Interviewer: How does a nanobody grip a mostly helical surface where exposed nonpolar side chains lie beside acidic ones? That is the problem posed by this site on nucleoredoxin-like protein 2 from Limulus polyphemus.

The target sequence, possibly a single domain, is: MELIKETKLIKRDKSEVEAKEFLRNKDLVGFFFGNRSCPWCLGFTSYLDDIYLKLQKQGASFEVVLISSDDKEEAMFGYMDQMEIGWPAIPFNSDVRQKLIQLYDVQAIPALIVVKKDGTVVTKDGVEELEEKEVEAFSEWSR

The starting nanobody is: EVQLVESGGGVVQPGGSLRLSCVASRITKKIILMAWYRQTPGNQRDWLATITLNGRPVYADSVKGRFTVSRDNAKNTVYLQMNSLRPEDTALYYCRDFRSDYWGQGTLVTVSS

Here is the predicted structure of the unmutated complex.
């Protein structure tokens, strides 16, 4: 969380928001790692967004941030546009992208790292847990 | 271990249609993500489409608008509806789940002019 608090987040419409304001009073944050050239990332992004929207309708205190490993900025925005996601990304030119990959030892994509607002890691296996438990994964993460 | 079997391939004229099926058996866990691929001789397998458990599809640009992926979870079956077929769609077609590390034999589609 300290790595992200001082950065801006960028939405698919290229508007910006301060990470600390976007995440203010959120109990859980999901860091989703993926890129446009990974078909499984595309499919899982669609699935994650379905779960996220359902959780938002239920009033869940959960936000998702994209960490793109795309090679070009236009590929990152192309990914966000293609998938029509409403959750923001770490800016393409920010060194925070690489720092988060290193911090969580992300070796394969798609990956979903779920943390509490204080930075405590709840799980590094969020993809697998959503596959197995769907929306109920959130209830287990919230304990 | 899950087994995936493709079927429904055949010979069709340009502009024609085919519907492929991918039947899953020996399932121990829900299959969240399923994908269709195709391969021509001497080339790598090309991704065509992915479908989620909830039926939300994603398509490669090369087939968008012509191919439709769907699934019937009660039958553990994923379908690929192929319309407006072209000679370049001639290939061996495969399905695959997210966790699979094997390729089946596929089903052959031939579009002859």
């Amino acid at each position: 969380m300290e790595l992200i608090k001082e950065t801006k987040l960028i939405k698919r419409d290229k508007s910006e928001v301060e990470a600390k304001e976007f995440l203010r009073n959120k109990d859980l944050v999901g860091f989703f790692f993926g890129n446009r050239s990974c078909p499984w990332c595309l499919g899982f992004t669609s699935y994650l967004d379905d779960i996220y929207l359902k959780l938002q309708k239920q009033g869940a205190s959960f936000e998702v941030v994209l960490i793109s490993s795309d090679d070009k900025e236009e590929a990152m925005f192309g990914y966000m546009d293609q998938m029509e996601i409403g959750w923001p990304a770490i800016p393409f030119n920010s060194d925070v992208r690489q720092k988060l990959i290193q911090l969580y030892d992300v070796q394969a994509i798609p990956a979903l790292i779920v943390v509490k607002k204080d930075g405590t890691v709840v799980t590094k296996d969020g993809v697998e847990e959503l596959e197995e438990k769907e929306v109920e994964a959130f209830s287990e993460w919230s304990r | 271990e899950v087994q995936l079997v493709e079927s429904g391939g055949g010979v069709v004229q340009p502009g024609g249609s085919l519907r492929l099926s991918c039947v899953a058996s020996r399932i121990t866990k829900k299959i969240i993500l399923m994908a269709w691929y195709r391969q021509t001789p001497g080339n790598q397998r090309d991704w065509l489409a992915t479908i989620t458990l909830n039926g939300r599809p994603v398509y490669a640009d090369s087939v968008k608008g012509r191919f439709t992926v769907s699934r019937d979870n009660a039958k553990n079956t994923v379908y690929l509806q192929m319309n407006s077929l072209r000679p370049e769609d001639t290939a061996l077609y495969y399905c695959r789940d997210f966790r699979s590390d094997y390729w089946g034999q596929g089903t052959l589609v031939t579009v002859s002019s």

Designer: All structures and binding effects here are computed, not measured. Numbering runs sequentially along each chain, not by an antibody scheme.

Interviewer: What does swapping the binder's leucine 33 to lysine do? It lies in CDR1, against the target's Trp40, Gly43 and Phe44.

Designer: The variant is predicted to bind far worse, with no reliable pose. Burying a charge against that nonpolar patch is probably costly.

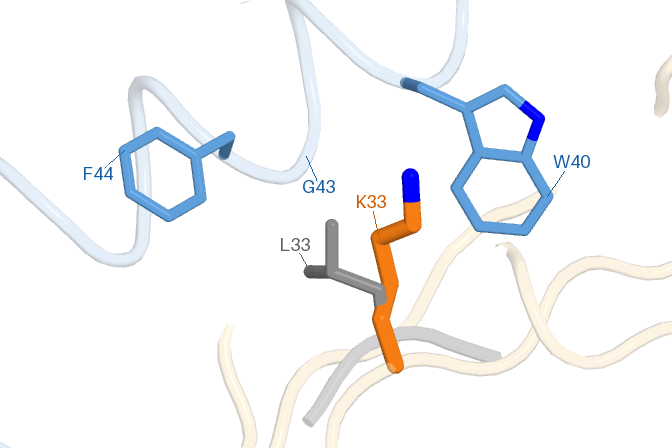
Leucine 33 to lysine, overlaid on the earlier pose near Trp40, Gly43 and Phe44, with the old side chain gray, the new orange and target residues blue. Only one of the repeated predictions is pictured each time, with dashes for its possible hydrogen bonds; the description keeps to bonds found in a majority of the models.

Interviewer: What about lysine 29 to arginine, valine 58 to alanine and phenylalanine 98 to glycine together? Lys29 grazes the target's Glu132, Val58 rests on Leu42 and Met83, and Phe98, in CDR3, meets Trp40, Pro110, Val127 and Glu131.

Designer: Predicted binding is far worse, and the placement is uncertain. Losing the ring is a plausible cause, but no swap is isolated.

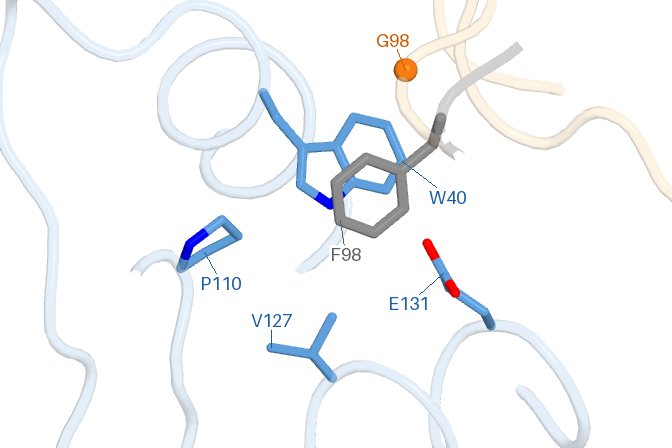
Phenylalanine 98 to glycine, with target Trp40, Pro110, Val127 and Glu131.

Interviewer: And valine 58 to leucine, in CDR2 beside the target's Leu42 and Met83?

Designer: Binding is predicted to stay about the same. Leucine keeps both partners, suggesting room for either side chain.

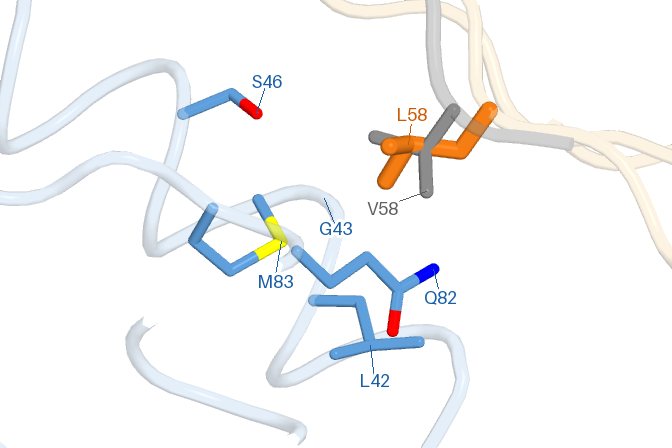
Valine 58 to leucine, with target Leu42, Ser46 and Met83.

Interviewer: The binder's Arg56 hydrogen-bonds to the target's Ser46 and forms salt bridges with Asp49 and Asp50. What about arginine 56 to lysine?

Designer: There is little predicted change, so the starting design stays. Lysine only brushes Ser46, which suggests those salt bridges contribute little.

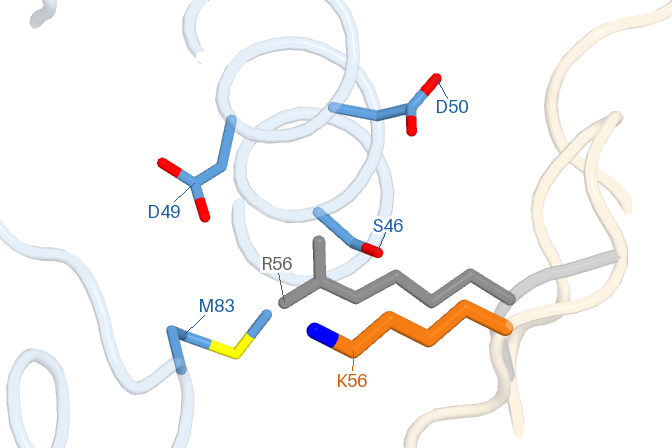
Arginine 56 to lysine, with target Ser46, Asp49 and Asp50.

Interviewer: Suppose we pair leucine 33 to methionine with phenylalanine 98 to tyrosine? Both old residues touch the target's Trp40, with Leu33 also on Gly43 and Phe44, and Phe98 on Pro110, Val127 and Glu131.

Designer: This variant is predicted to bind better and becomes the best design so far. Met33 lies on Trp40 and Phe44, while Tyr98 keeps the nonpolar partners and trades Glu131 for Glu128. The binder's Thr50 gains a hydrogen bond to the target's Pro39 backbone. The fit may be snugger, but neither swap can take sole credit.

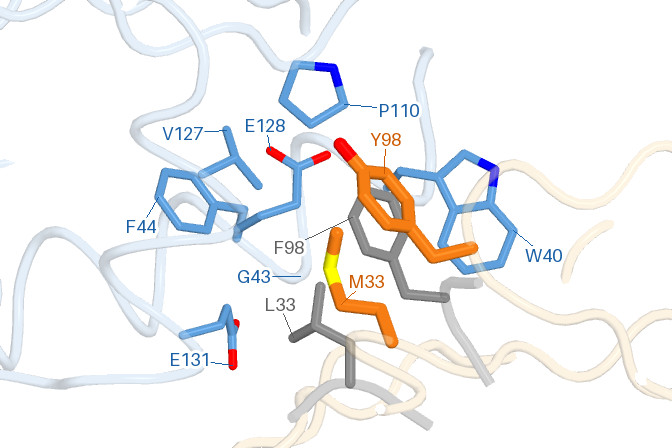
Leucine 33 to methionine and phenylalanine 98 to tyrosine, with target Trp40, Phe44, Pro110, Val127 and Glu128.

Interviewer: The binder's Ala35 and Arg96 also touch Trp40. What follows from alanine 35 to valine plus arginine 96 to lysine?

Designer: The prediction is worse binding. Both still touch Trp40, but the binder's Thr50 no longer does, perhaps because the packing around that ring is disturbed.

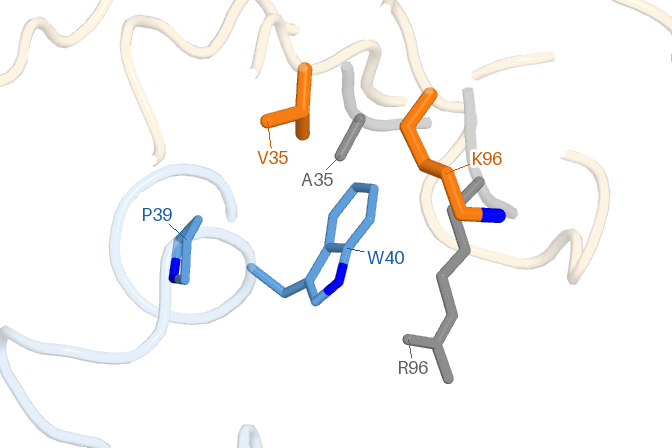
Alanine 35 to valine and arginine 96 to lysine, with target Pro39 and Trp40.

Interviewer: And isoleucine 32 to threonine, where CDR1 leans on the target's Glu131?

Designer: Expected binding hardly moves, and isoleucine stays. Threonine adds a hydrogen bond to Glu131, but the binder's Thr50 loses its bond to Pro39, so the effects may cancel.

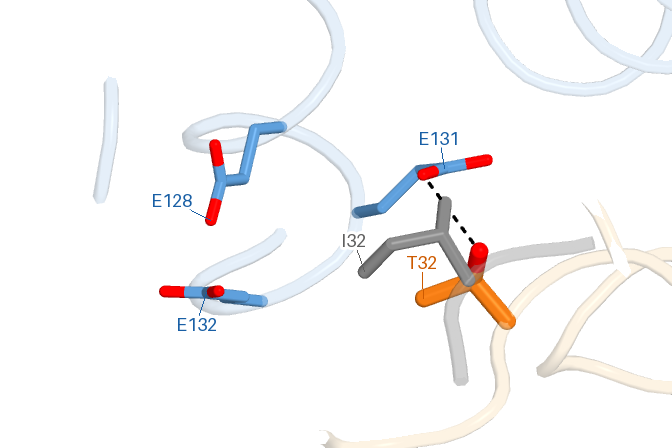
Isoleucine 32 to threonine, with target Glu128, Glu131 and Glu132.

Interviewer: How about threonine 52 to tyrosine with aspartate 97 to leucine? Thr52 sits on the target's Gly43, and Asp97 skims Trp40.

Designer: Together they are predicted to bind worse. Tyr52 additionally reaches Phe44, Tyr47 and Glu131, while Leu97 remains peripheral. The added contacts don't explain the loss.

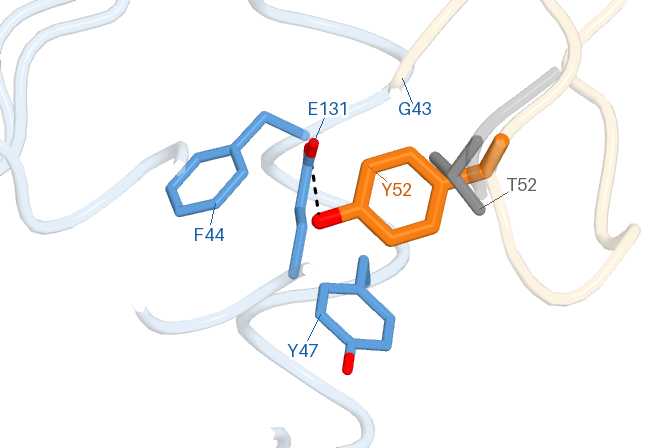
Threonine 52 to tyrosine, with target Gly43, Phe44, Tyr47 and Glu131.

Interviewer: Take threonine 52 to alanine, valine 58 to leucine and arginine 96 to phenylalanine. The old residues touch the target's Gly43, Leu42 and Trp40, respectively.

Designer: Far worse binding is predicted, without a dependable pose. Leu58 is tolerated in the starting design, so suspicion falls on the other swaps.

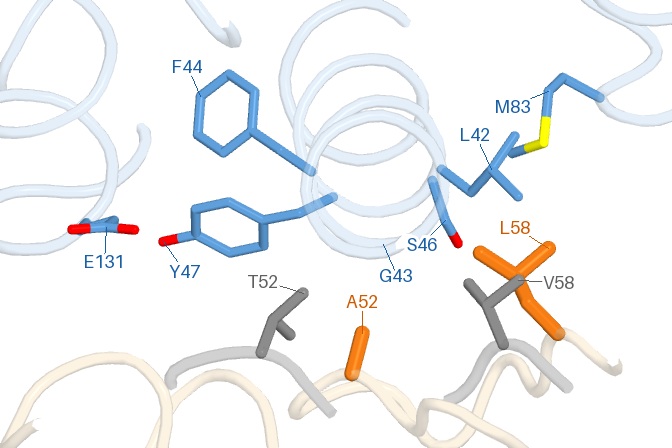
Valine 58 to leucine and threonine 52 to alanine, with target Leu42, Gly43 and Tyr47.

Interviewer: What of methionine 33 to valine, over the target's Trp40 and Phe44?

Designer: It is predicted to bind worse. Valine touches Trp40 and Gly43 but misses Phe44, probably because it is too short.

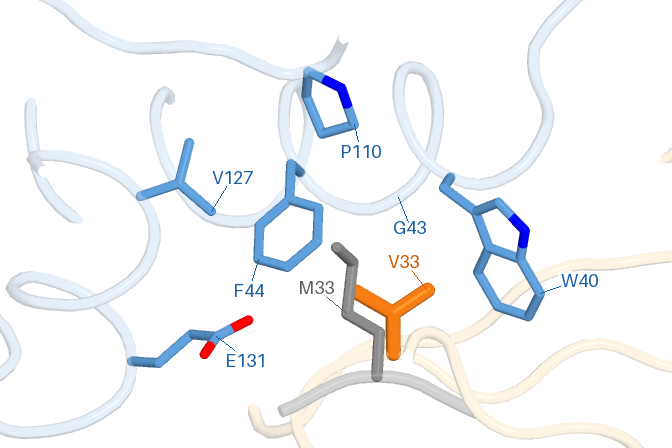
Methionine 33 to valine, with target Trp40, Gly43 and Phe44.

Interviewer: And methionine 33 to tryptophan at that same patch, with leucine 53 to histidine? Leu53 lies against the target's Glu131 and hydrogen-bonds to it through its backbone.

Designer: Predicted binding is worse, and the pose shifts. Trp33 misses Phe44, His53 has no stable contact, and the binder's Ala35 and Thr50 leave Trp40. The large ring may not fit.

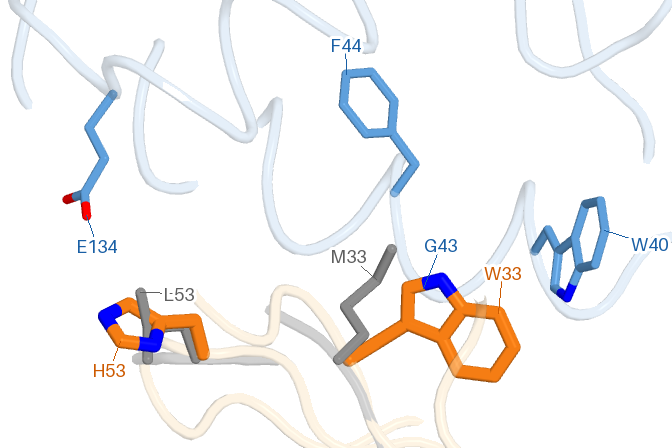
Methionine 33 to tryptophan and leucine 53 to histidine, with the old binder overlaid on the new pose near target Trp40, Phe44 and Glu134.

Interviewer: What does leucine 53 to histidine do alone, beside Glu131?

Designer: Binding is predicted to be essentially unchanged, so leucine stays. Histidine keeps the backbone bond, though not the packing. That points to tryptophan as the likely trouble in the paired swap.

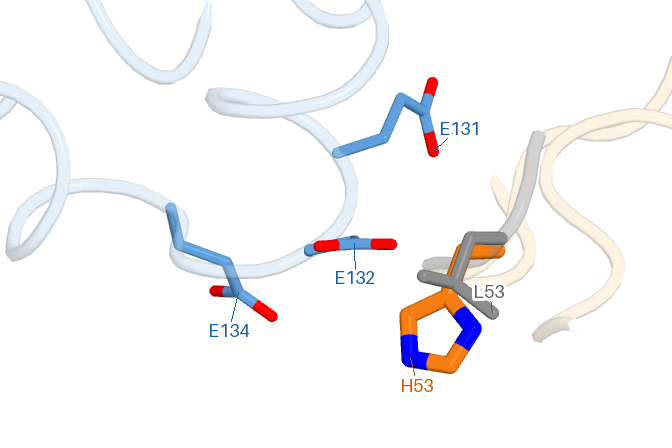
Leucine 53 to histidine, with target Glu131, Glu132 and Glu134.

Interviewer: The binder's Arg56 now only grazes the target's Ser46 and Asp50. What about arginine 56 to histidine?

Designer: Better binding is predicted, making this the best design so far. His56 hydrogen-bonds to Ser46 and nestles against it and Tyr47. A compact ring seems to suit this spot more than a long, charged chain.

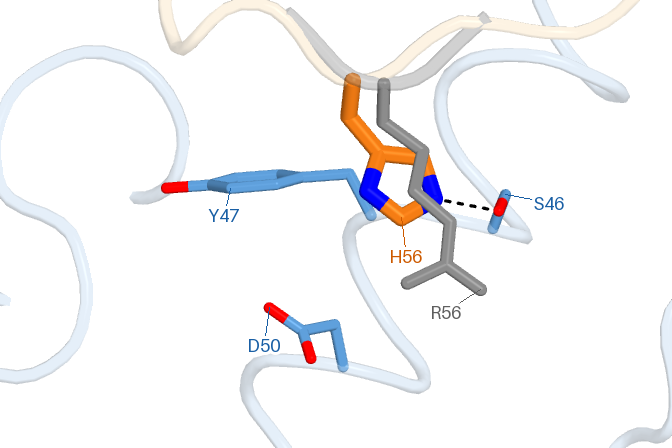
Arginine 56 to histidine, with target Ser46, Tyr47 and Asp50.

Interviewer: Consider leucine 53 to valine with tyrosine 98 to valine. Leu53 contacts the target's Glu131 and Glu132, and Tyr98 covers Trp40 and Pro110.

Designer: The pair is predicted to bind far worse, and no convincing pose emerges. Again the ring at 98 is gone, which plausibly matters, though again other changes accompany its loss.

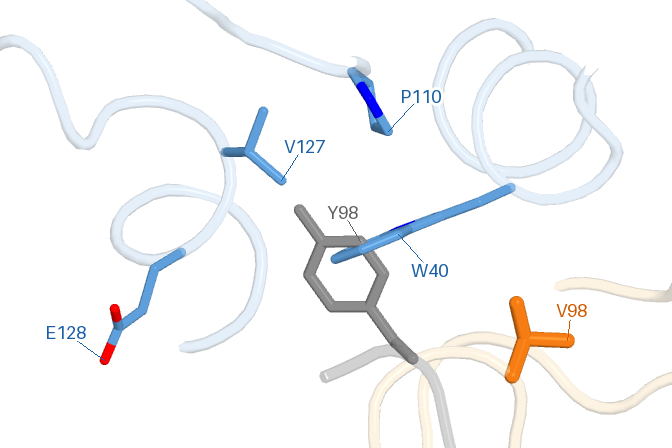
Tyrosine 98 to valine, with target Trp40, Pro110, Val127 and Glu128.

Interviewer: And threonine 50 to valine? This CDR2 residue hydrogen-bonds to the target's Pro39 backbone and touches Trp40 and Gly43.

Designer: That is predicted to bind better and becomes the best design so far. Valine gives up the hydrogen bond and packs against Pro39, Trp40 and Gly43. A methyl probably suits these nonpolar surroundings better than a hydroxyl, which must shed water.

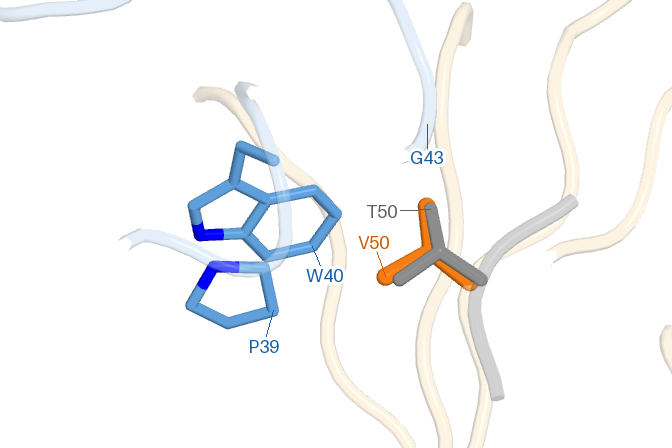
Threonine 50 to valine, with target Pro39, Trp40 and Gly43.

Interviewer: What about alanine 35 to serine, histidine 56 to tyrosine and aspartate 97 to serine? Ala35 touches the target's Trp40 and Asp97 skims it, while His56 now lies against Tyr47 and Asp50, hydrogen-bonding to the latter.

Designer: Predicted binding is better, so all three enter the best design so far. Each new residue keeps its predecessor's partners, so the contacts neither explain the gain nor single out a swap.

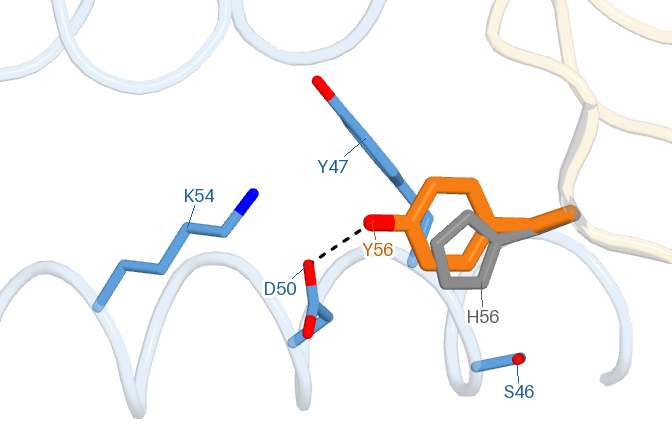
Histidine 56 to tyrosine, with target Ser46, Tyr47, Asp50 and Lys54.

Interviewer: And leucine 53 to asparagine? Leucine still packs against the target's Glu131 and Glu132, with its backbone bonded to Glu131.

Designer: The variant is predicted to bind worse. Asparagine keeps that bond and adds one to Glu131's backbone, but loses the packing. Histidine loses packing without a penalty, so that alone is an incomplete explanation.

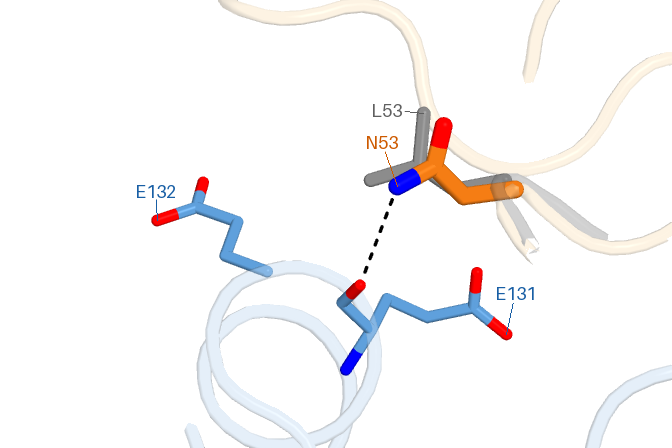
Leucine 53 to asparagine, with target Glu131 and Glu132.

Interviewer: Which design is best overall?

Designer: The one carrying Met33, Ser35, Val50, Tyr56, Ser97 and Tyr98. It is predicted to bind far better than the start, with a confidently modelled interface.

Its sequence is: EVQLVESGGGVVQPGGSLRLSCVASRITKKIIMMSWYRQTPGNQRDWLAVITLNGYPVYADSVKGRFTVSRDNAKNTVYLQMNSLRPEDTALYYCRSYRSDYWGQGTLVTVSS

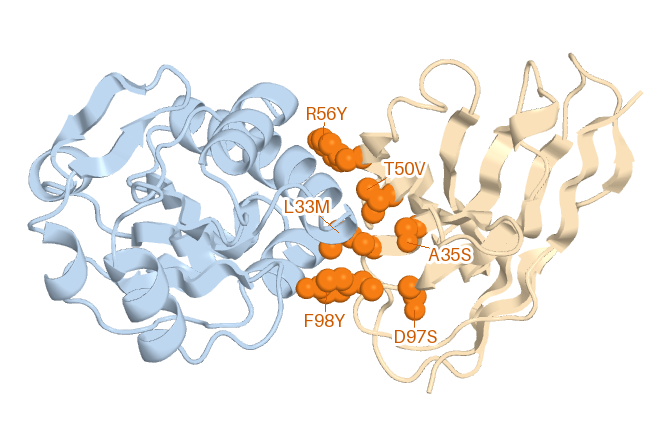
The final complex, with the target pale blue, the binder pale orange and side chains that differ from the start as orange spheres.

Interviewer: So what does this target want from a binder?

Designer: The predictions favor enclosing the target's Trp40 with binder positions 33, 35, 50, 96 and 98. They favor methionine or leucine at 33 to reach Phe44, valine at 50 and, less directly, a small residue at 35, arginine at 96 and an aromatic ring at 98. Around that core, they favor histidine or tyrosine at 56 against the target's Tyr47, and leucine or histidine at 53 with its backbone bonded to Glu131. The binder's Trp47 and Val58 cover the target's Leu42, and its Arg99 pairs with Glu128.

They disfavor charge, a short branch or great bulk at 33, asparagine at 53, and combinations that remove the ring at 98 or replace threonine at 52. Extra hydrogen bonds alone are no guarantee of better predicted binding.